Engineer: The target is a bacterial peroxiredoxin: MAKKLLIMLVNTDPRNGEELGAPFFQASVAAAMDYEVEVVCTATAGRLMKKGVAEKLVVKEGSPKTVYDFIKEAHEAGVKFLCCSPNLDLFDMTKEDLIPECSGIVGGAYVIEEVMEGDNTKVLSY

The starting nanobody, numbered sequentially along its chain, is: QVQLQESGGGLVQAGGSLRLSCAASGSTSIFHWMGWYRQAPGKQREFVAISSLLFPFYAGSVKGRFTISRDNAKNTVYLQMNSLEPEDTAVYYCNVRQNQVKYWGQGTQVTVSA

This is the structural model for those sequences.
């Protein structure tokens, strides 16, 4: 029985806010269903963890809700947002640049261990 | 500490309706997540419905029959249950979430007779 949902944002460009609706919706629903939920922001999606970025993005044009609003709601539900450590160097970020909803920084070893050794972990990639 | 009080449970015939209420106290902040879970005898607790400040979510088994709503001024969440079936019989628990902490009510019994 799966107990953890790991959502990887790999191919998601946050400038195309429509791509973020599904992963944040799935994360929030899974947390509401009492699963342990982690969202790992990699590649260009790593910018979502930097202060000042997500609050300027929308999932749907014309919506009063920002991407940051969705992050805050997911975080309140219990979703842990994780930043991939190479993204800090890639985007010239320090730990102090991270939004408070970011629960931590992880590297490739963490992700590989979860995927390959986590018998109770299921993965969705976006 | 956050306290949750459920009410509105009872016995109802199949096809009938009930409205559950859950009042939260012990916090000055609005709760972003308020919702309902249920547990039938011998089964694990299951998700029924939850409402964020953005939108509601429903379990597939209740979608279209149950409606969640909230009154943020009263820190109260409601569950309107229509077209009740015997399979809806369970103890219904209120849940709120704040700062990644989950708070649970003590439950209210809903019994749907054939």
């Amino acid at each position: 029985m799966a107990k953890k949902l790991l959502i990887m944002l790999v191919n998601t460009d946050p400038r195309n806010g429509e791509e973020l609706g599904a992963p944040f919706f799935q994360a929030s629903v899974a947390a509401a269903m009492d699963y342990e939920v982690e969202v790992v922001c990699t590649a260009t999606a790593g910018r979502l963890m930097k202060k000042g970025v997500a609050e300027k993005l929308v999932v749907k044009e014309g919506s009063p809700k920002t991407v940051y609003d969705f992050i805050k709601e997911a975080h309140e539900a219990g979703v842990k947002f994780l930043c991939c450590s190479p993204n800090l160097d890639l985007f010239d970020m320090t730990k102090e640049d991270l939004i408070p909803e970011c629960s931590g920084i992880v590297g490739g070893a963490y992700v590989i261990e979860e995927v390959m050794e986590g018998d109770n972990t299921k993965v969705l990639s976006y | 500490q956050v306290q949750l009080q459920e009410s509105g449970g009872g016995l109802v015939q199949a096809g009938g309706s009930l409205r559950l209420s859950c009042a939260a106290s012990g916090s000055t902040s609005i709760f972003h997540w308020m919702g309902w879970y249920r547990q039938a005898p011998g089964k694990q607790r299951e998700f029924v419905a939850i409402s964020s400040l953005l939108f509601p979510f429903y379990a597939g088994s209740v979608k279209g029959r149950f409606t969640i709503s909230r009154d943020n001024a009263k820190n109260t969440v409601y569950l309107q249950m229509n077209s009740l079936e015997p399979e809806d019989t369970a103890v219904y628990y209120c849940n709120v979430r704040q700062n990644q902490v989950k708070y649970w009510g003590q439950g209210t019994q809903v019994t749907v007779s054939a």

Analyst: Every structure and every change in binding discussed here is computed, not measured.

Engineer: The first trial changes binder leucine 54 to glutamine and asparagine 99 to lysine. Leu54, in CDR2, rests against target Lys65, Phe70 and Glu73, while the backbone of Asn99, in CDR3, hydrogen-bonds to target Glu76. Which way does affinity shift?

Analyst: Neither way; predicted affinity is about the same, so the starting design remains the parent. Gln54 trades nonpolar contacts for a hydrogen bond to Lys65, and Lys99 only grazes Glu76. Gains and losses may cancel.

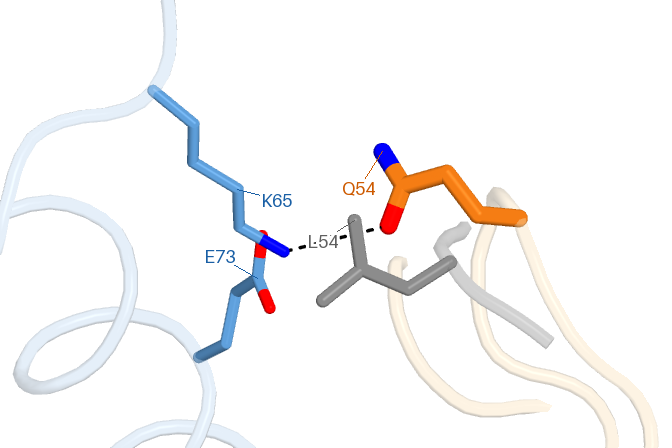
Leucine 54 to glutamine near target Lys65 and Glu73, with the old binder overlaid on the new pose, the old side chain gray, the new one orange and target residues blue. Each close-up shows one of several predicted models, with close polar atoms joined by dashes; only those that persist from model to model count as bonds in the text.

Engineer: Take phenylalanine 55 to isoleucine. This CDR2 ring lies against target Phe25 and Phe70. What happens to engagement?

Analyst: Probably no change, and the parent stays. Ile55 keeps Phe25 but loses Phe70, suggesting that an aromatic ring is dispensable here.

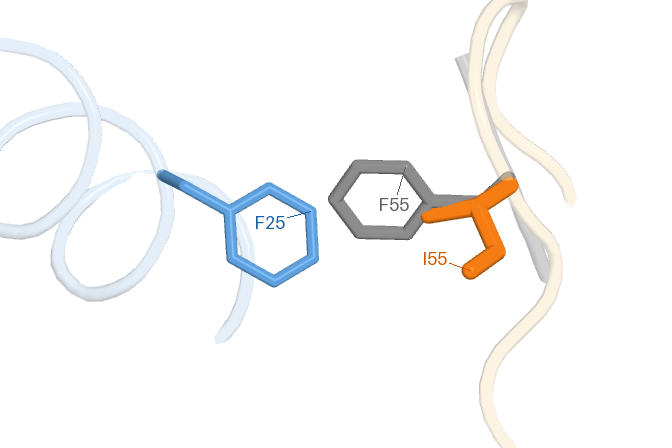
Phenylalanine 55 to isoleucine by target Phe25, with the old binder overlaid on the new pose.

Engineer: Is asparagine 99 to lysine alone likely to hurt, given that backbone bond to target Glu76?

Analyst: No, the interaction probably stays the same, and Asn99 is retained. The bond survives, as it can when the main chain supplies it. The added positive charge brings no salt bridge.

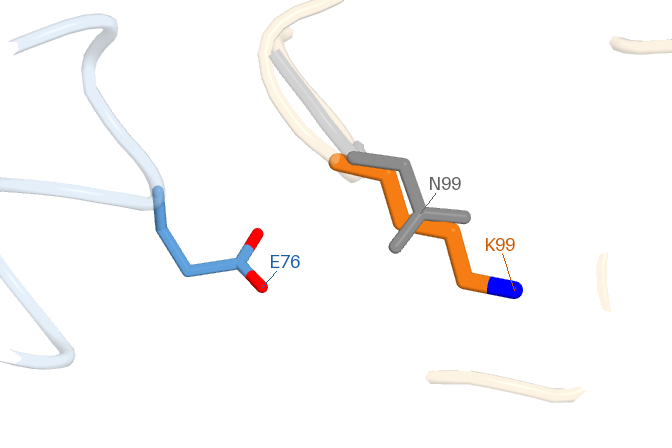
Asparagine 99 to lysine by target Glu76.

Engineer: Consider leucine 53 to asparagine with glutamine 100 to serine. Leu53, in CDR2, brushes target Glu73. Gln100, in CDR3, contacts target His75 and Gly78 and hydrogen-bonds to the backbone of His75 and Val79. Does affinity rise or fall?

Analyst: It is likely unchanged, so neither is kept. Asn53 hydrogen-bonds to Glu73, and Ser100 to the backbone of His75 and Glu76. Binder Leu54 loses Lys65 and Phe70, however, which may offset the new bonds.

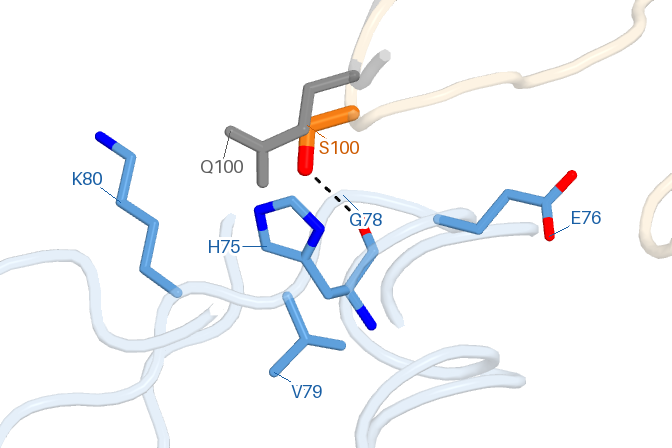
Glutamine 100 to serine among target His75, Glu76, Gly78, Val79 and Lys80.

Engineer: Now pair isoleucine 50 to valine with leucine 54 to glutamine. Ile50, in CDR2, sits against target Ala32, and Leu54 against Lys65, Phe70 and Glu73. Predict the consequence for engagement.

Analyst: Probably stronger engagement, and this becomes the parent. Val50 still meets Ala32, while Gln54 only skims Lys65. A shorter side chain at 50 may let the surfaces settle together, but the contacts do not explain the gain, and neither substitution can take sole credit.

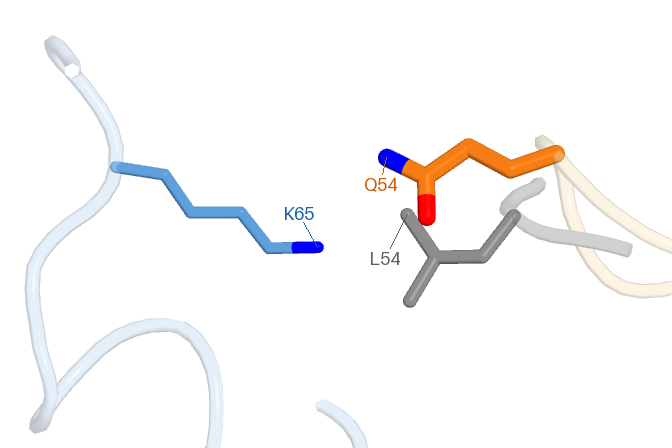
Leucine 54 to glutamine by target Lys65, with the old binder overlaid on the new pose.

Engineer: This trial combines phenylalanine 57 to aspartate with arginine 97 to tyrosine. Phe57, in CDR2, covers target Phe25 and Val29. Arg97, in CDR3, forms a salt bridge with target Asp34, contacts Ala32 and Ala77, and hydrogen-bonds to the backbone of Ala31 and Ala77. Is the interaction likely to suffer?

Analyst: Yes, the prediction is much worse, and the pair is dropped. No reliable binding arrangement emerges, so there are no new contacts to interpret and no way to divide the blame.

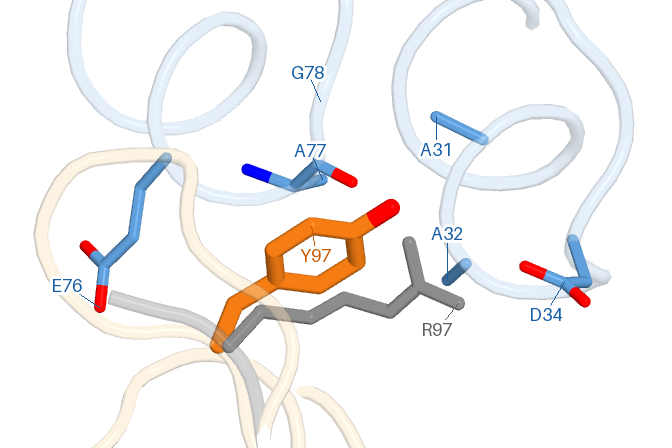
Arginine 97 to tyrosine, with the variant overlaid on the earlier design's pose, near target Ala31, Ala32, Asp34, Glu76, Ala77 and Gly78.

Engineer: Which way does affinity move with only phenylalanine 57 to aspartate, replacing the ring over target Phe25 and Val29?

Analyst: Downward; affinity likely drops, so Phe57 stays. Asp57 loses Phe25 and hardly reaches Val29. A short, charged side chain is presumably a poor cover for this hydrophobic patch. The decline is smaller than with the pair.

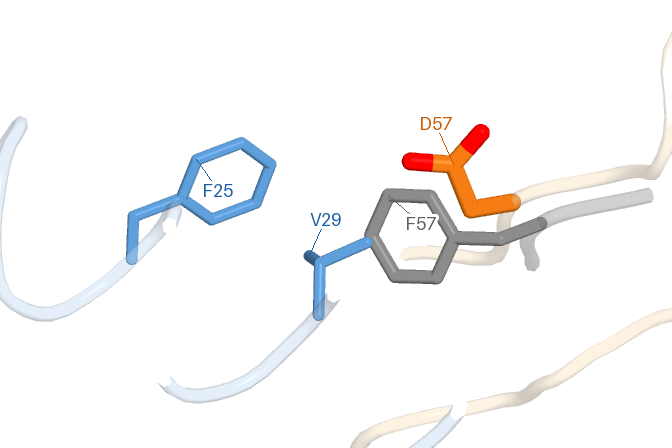
Phenylalanine 57 to aspartate by target Phe25 and Val29.

Engineer: Take tryptophan 33 to leucine in CDR1. Trp33 contacts target Ser28, Ala32 and Ala77 and hydrogen-bonds to the backbone of Glu73. What follows for engagement?

Analyst: Probably much stronger engagement, and Leu33 joins the parent. It touches Ser28 and Glu73 and gives up the hydrogen bond. Elsewhere, binder Phe47 reaches target Ala32, and binder Leu53 gains both a contact and a backbone hydrogen bond with target Lys65. Removing the bulky ring plausibly lets its neighbors sit closer to the target's helices.

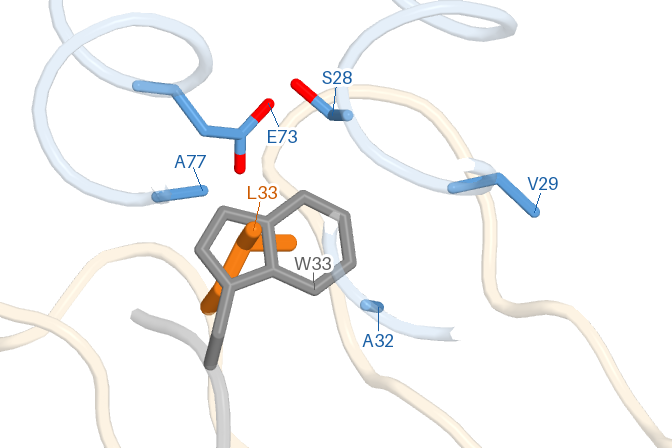
Tryptophan 33 to leucine among target Ser28, Val29, Ala32, Glu73 and Ala77.

Engineer: Serine 52, in CDR2, makes only glancing contact with target Phe25 and Glu73. Would serine 52 to glycine hurt?

Analyst: Yes, it likely hurts a great deal, so Ser52 stays. Gly52 just brushes Glu73, and neighboring Leu53 loses its backbone bond to target Lys65. So few lost contacts hardly explain the size of the effect. Glycine's flexibility may loosen a loop that serine helps hold in shape.

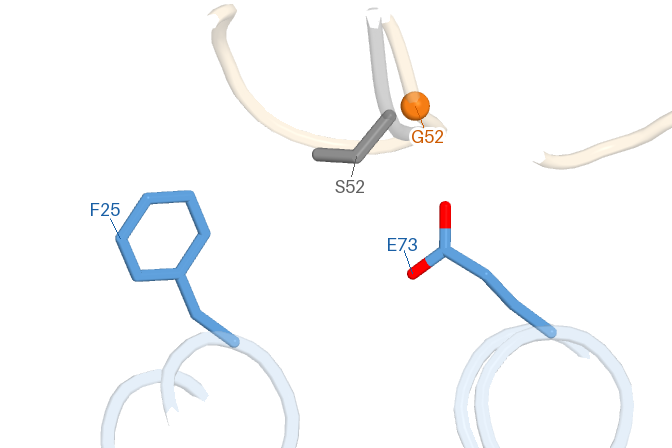
Serine 52 to glycine by target Phe25 and Glu73.

Engineer: Consider arginine 97 to tyrosine alone. In this parent, Arg97 pairs with target Asp34, touches Ala77 and hydrogen-bonds to the backbone of Ala31, Ala32 and Ala77. Predict the direction of affinity.

Analyst: Upward; affinity likely rises, and Tyr97 is carried forward. It keeps the Ala31 bond and lies against Glu76 and Ala77. Binder Tyr37 now hydrogen-bonds to Asp34, and binder Lys102 to the Ala32 backbone. The ring seems to supply packing while neighbors take over arginine's polar duties. The earlier pairing with Asp57 also had Trp33, so the settings differ in two ways.

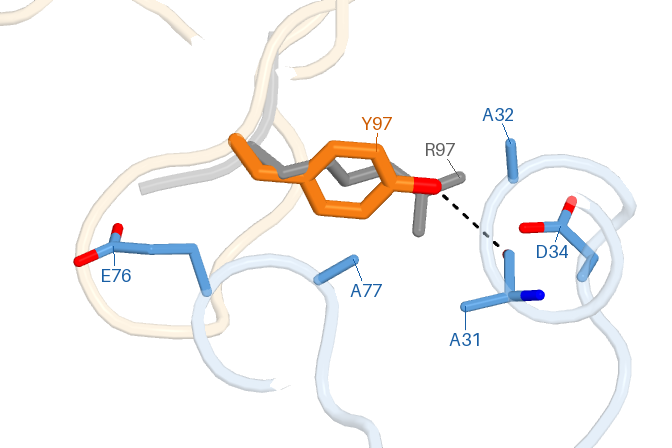
Arginine 97 to tyrosine among target Ala31, Ala32, Asp34, Glu76 and Ala77.

Engineer: Valine 50 rests on target Ala32. What does valine 50 to tryptophan do to engagement?

Analyst: It probably weakens it sharply, and Val50 stays. Trp50 touches both Ser28 and Ala32, but binder Leu33 shifts from Ser28 toward target Glu76 and Ala77, and binder Tyr37 loses its bond to Asp34. The large ring appears to crowd its neighbors out of position.

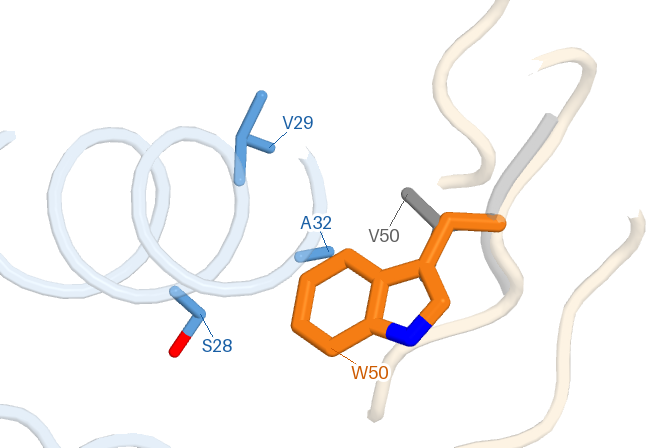
Valine 50 to tryptophan by target Ser28, Val29 and Ala32.

Engineer: Now pair leucine 53 to glycine with glutamine 100 to isoleucine. Leu53 contacts target Lys65, Asp69, Phe70 and Glu73, with backbone hydrogen bonds to Lys65 and Glu73. Gln100 touches target His75, Glu76 and Gly78 and shares a main-chain bond with Glu76. Is this likely to harm the interaction?

Analyst: Yes, severely, according to the prediction, and neither is kept. The complex cannot be modelled with confidence. Glycine removes a well-packed side chain and adds flexibility, while isoleucine puts a branched hydrophobe at a partly polar site. Either or both could be responsible.

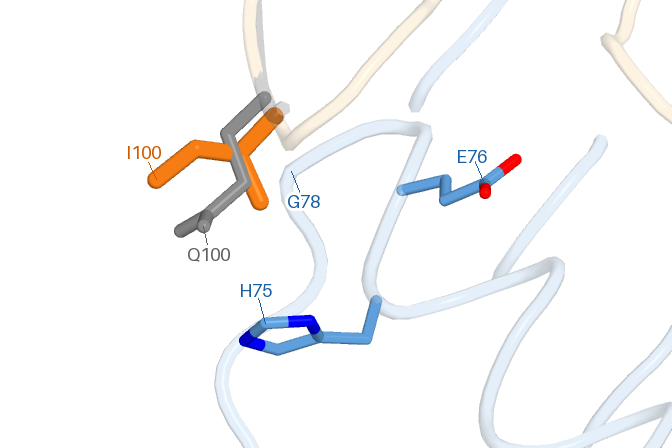
Glutamine 100 to isoleucine by target His75, Glu76 and Gly78.

Engineer: Take phenylalanine 55 to tyrosine with asparagine 99 to lysine. Phe55 touches target Phe25, and Asn99 has its backbone bond to target Glu76. Where does affinity go?

Analyst: It likely holds level, leaving the parent as it is. Tyr55 keeps Phe25, Lys99 makes only faint contact with Glu76, and binder Gln100 no longer rests against that glutamate. Neither the hydroxyl nor the charge appears to find a useful partner.

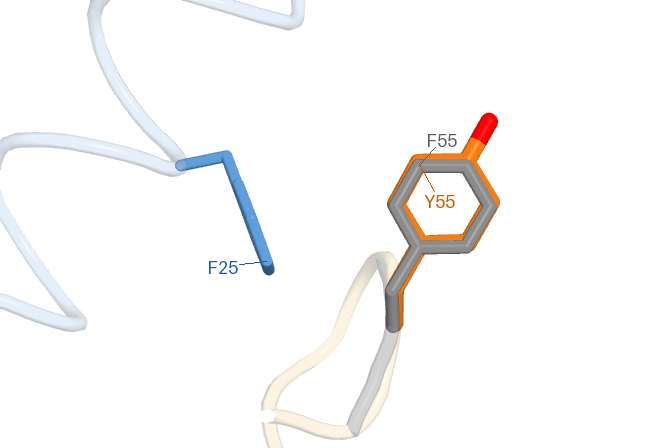
Phenylalanine 55 to tyrosine by target Phe25.

Engineer: Histidine 32, in CDR1, lies against target Glu73. How does histidine 32 to alanine affect engagement?

Analyst: Probably no change, so His32 remains. Binder Ala32 still reaches Glu73, suggesting that the ring adds little. Binder Leu53 loses its backbone bond to target Lys65 here too, so that loss alone is unlikely to explain the Gly52 result.

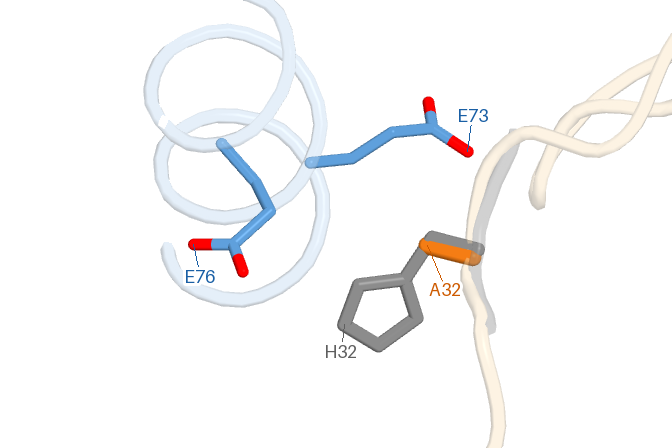
Histidine 32 to alanine by target Glu73 and Glu76.

Engineer: Leucine 33 touches target Ser28 and Glu73. Is leucine 33 to phenylalanine likely to hurt?

Analyst: Yes, it likely hurts badly, and Leu33 stays. No trustworthy placement on the target emerges. With both phenylalanine and tryptophan faring worse than leucine, I infer that rigid aromatic rings fit this spot poorly.

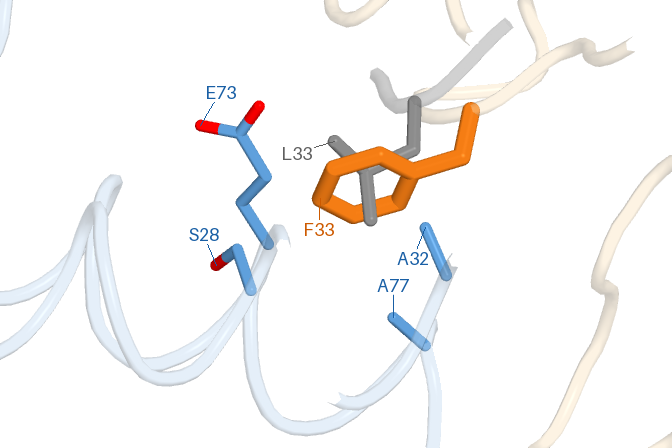
Leucine 33 to phenylalanine among target Ser28, Ala32, Glu73 and Ala77.

Engineer: In this parent, which way does asparagine 99 to lysine alone shift affinity? The asparagine's backbone still bonds to target Glu76.

Analyst: Neither way; affinity is likely unchanged, and Asn99 remains. Lys99 only skims Glu76, and binder Gln100 again loses its packing there. Placing a lysine near an acidic residue does not guarantee a salt bridge.

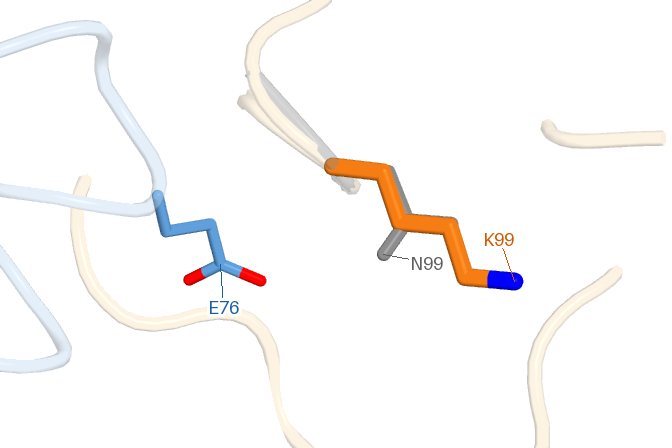
Asparagine 99 to lysine by target Glu76.

Engineer: And what does phenylalanine 55 to tyrosine do to engagement by itself, where the ring meets target Phe25?

Analyst: Probably nothing appreciable, so the parent stands. Tyr55 makes the same contact, and its hydroxyl gains no hydrogen bond to the target.

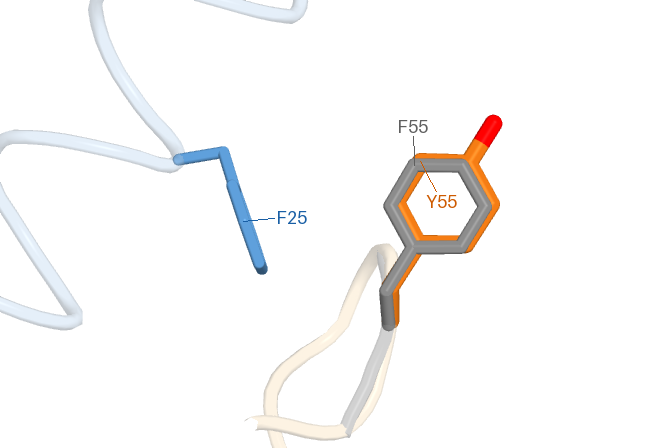
Phenylalanine 55 to tyrosine by target Phe25.

Engineer: Would phenylalanine 55 to glutamine, replacing that ring against target Phe25 with a polar side chain, harm the interaction?

Analyst: No, it probably stays the same, and Phe55 is retained. Gln55 also rests on Phe25. Since aliphatic, aromatic and polar replacements are all tolerated, this contact seems to demand little specific chemistry.

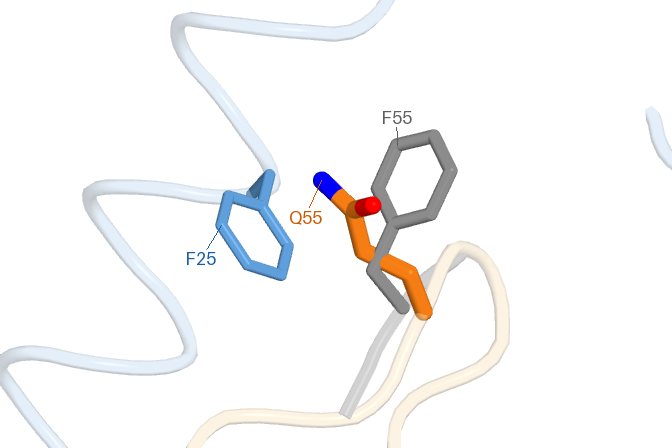
Phenylalanine 55 to glutamine by target Phe25.

Engineer: Which design is best overall?

Analyst: The one carrying tryptophan 33 to leucine, isoleucine 50 to valine, leucine 54 to glutamine and arginine 97 to tyrosine. It is predicted to bind far better than the starting nanobody, with a confidently modelled interface. Its sequence is: QVQLQESGGGLVQAGGSLRLSCAASGSTSIFHLMGWYRQAPGKQREFVAVSSLQFPFYAGSVKGRFTISRDNAKNTVYLQMNSLEPEDTAVYYCNVYQNQVKYWGQGTQVTVSA

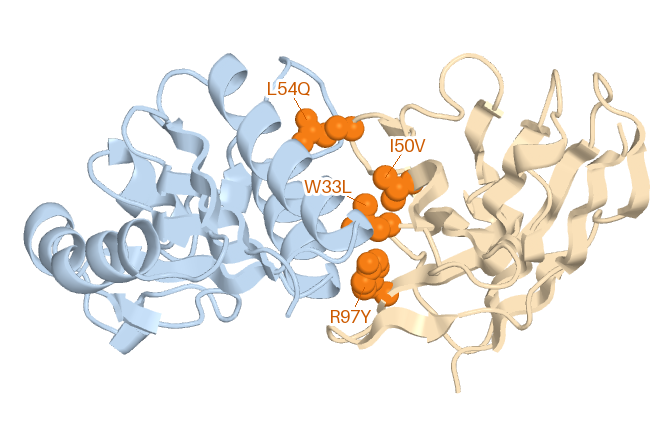
The whole final complex, with the target pale blue, the binder pale orange and side chains that differ from the start as orange spheres.

Engineer: What does this target want from a binder?

Analyst: The predictions favor a close fit against a largely helical surface. Near target Ser28 and Ala32, that means compact aliphatic side chains, leucine at binder position 33 and valine at 50. Target Phe25, Val29 and Met33 suit a hydrophobic cover such as binder Phe57, and target Glu76 and Ala77 suit Tyr97, which also hydrogen-bonds to the Ala31 backbone. Binder Tyr37 and Lys102 provide polar partners for target Asp34.

In CDR2, the predictions favor keeping Ser52. Leu53 spans target Lys65, Asp69, Phe70 and Glu73, and Gln54 ends up against target Gly21, Phe25 and Phe70, though neither is tested alone. Binder positions 32, 55 and 99 tolerate the replacements tried, without gain.

The substitutions to avoid, as modelled, are aromatic rings at 33, tryptophan at 50, glycine at 52, aspartate at 57, and glycine at 53 together with isoleucine at 100.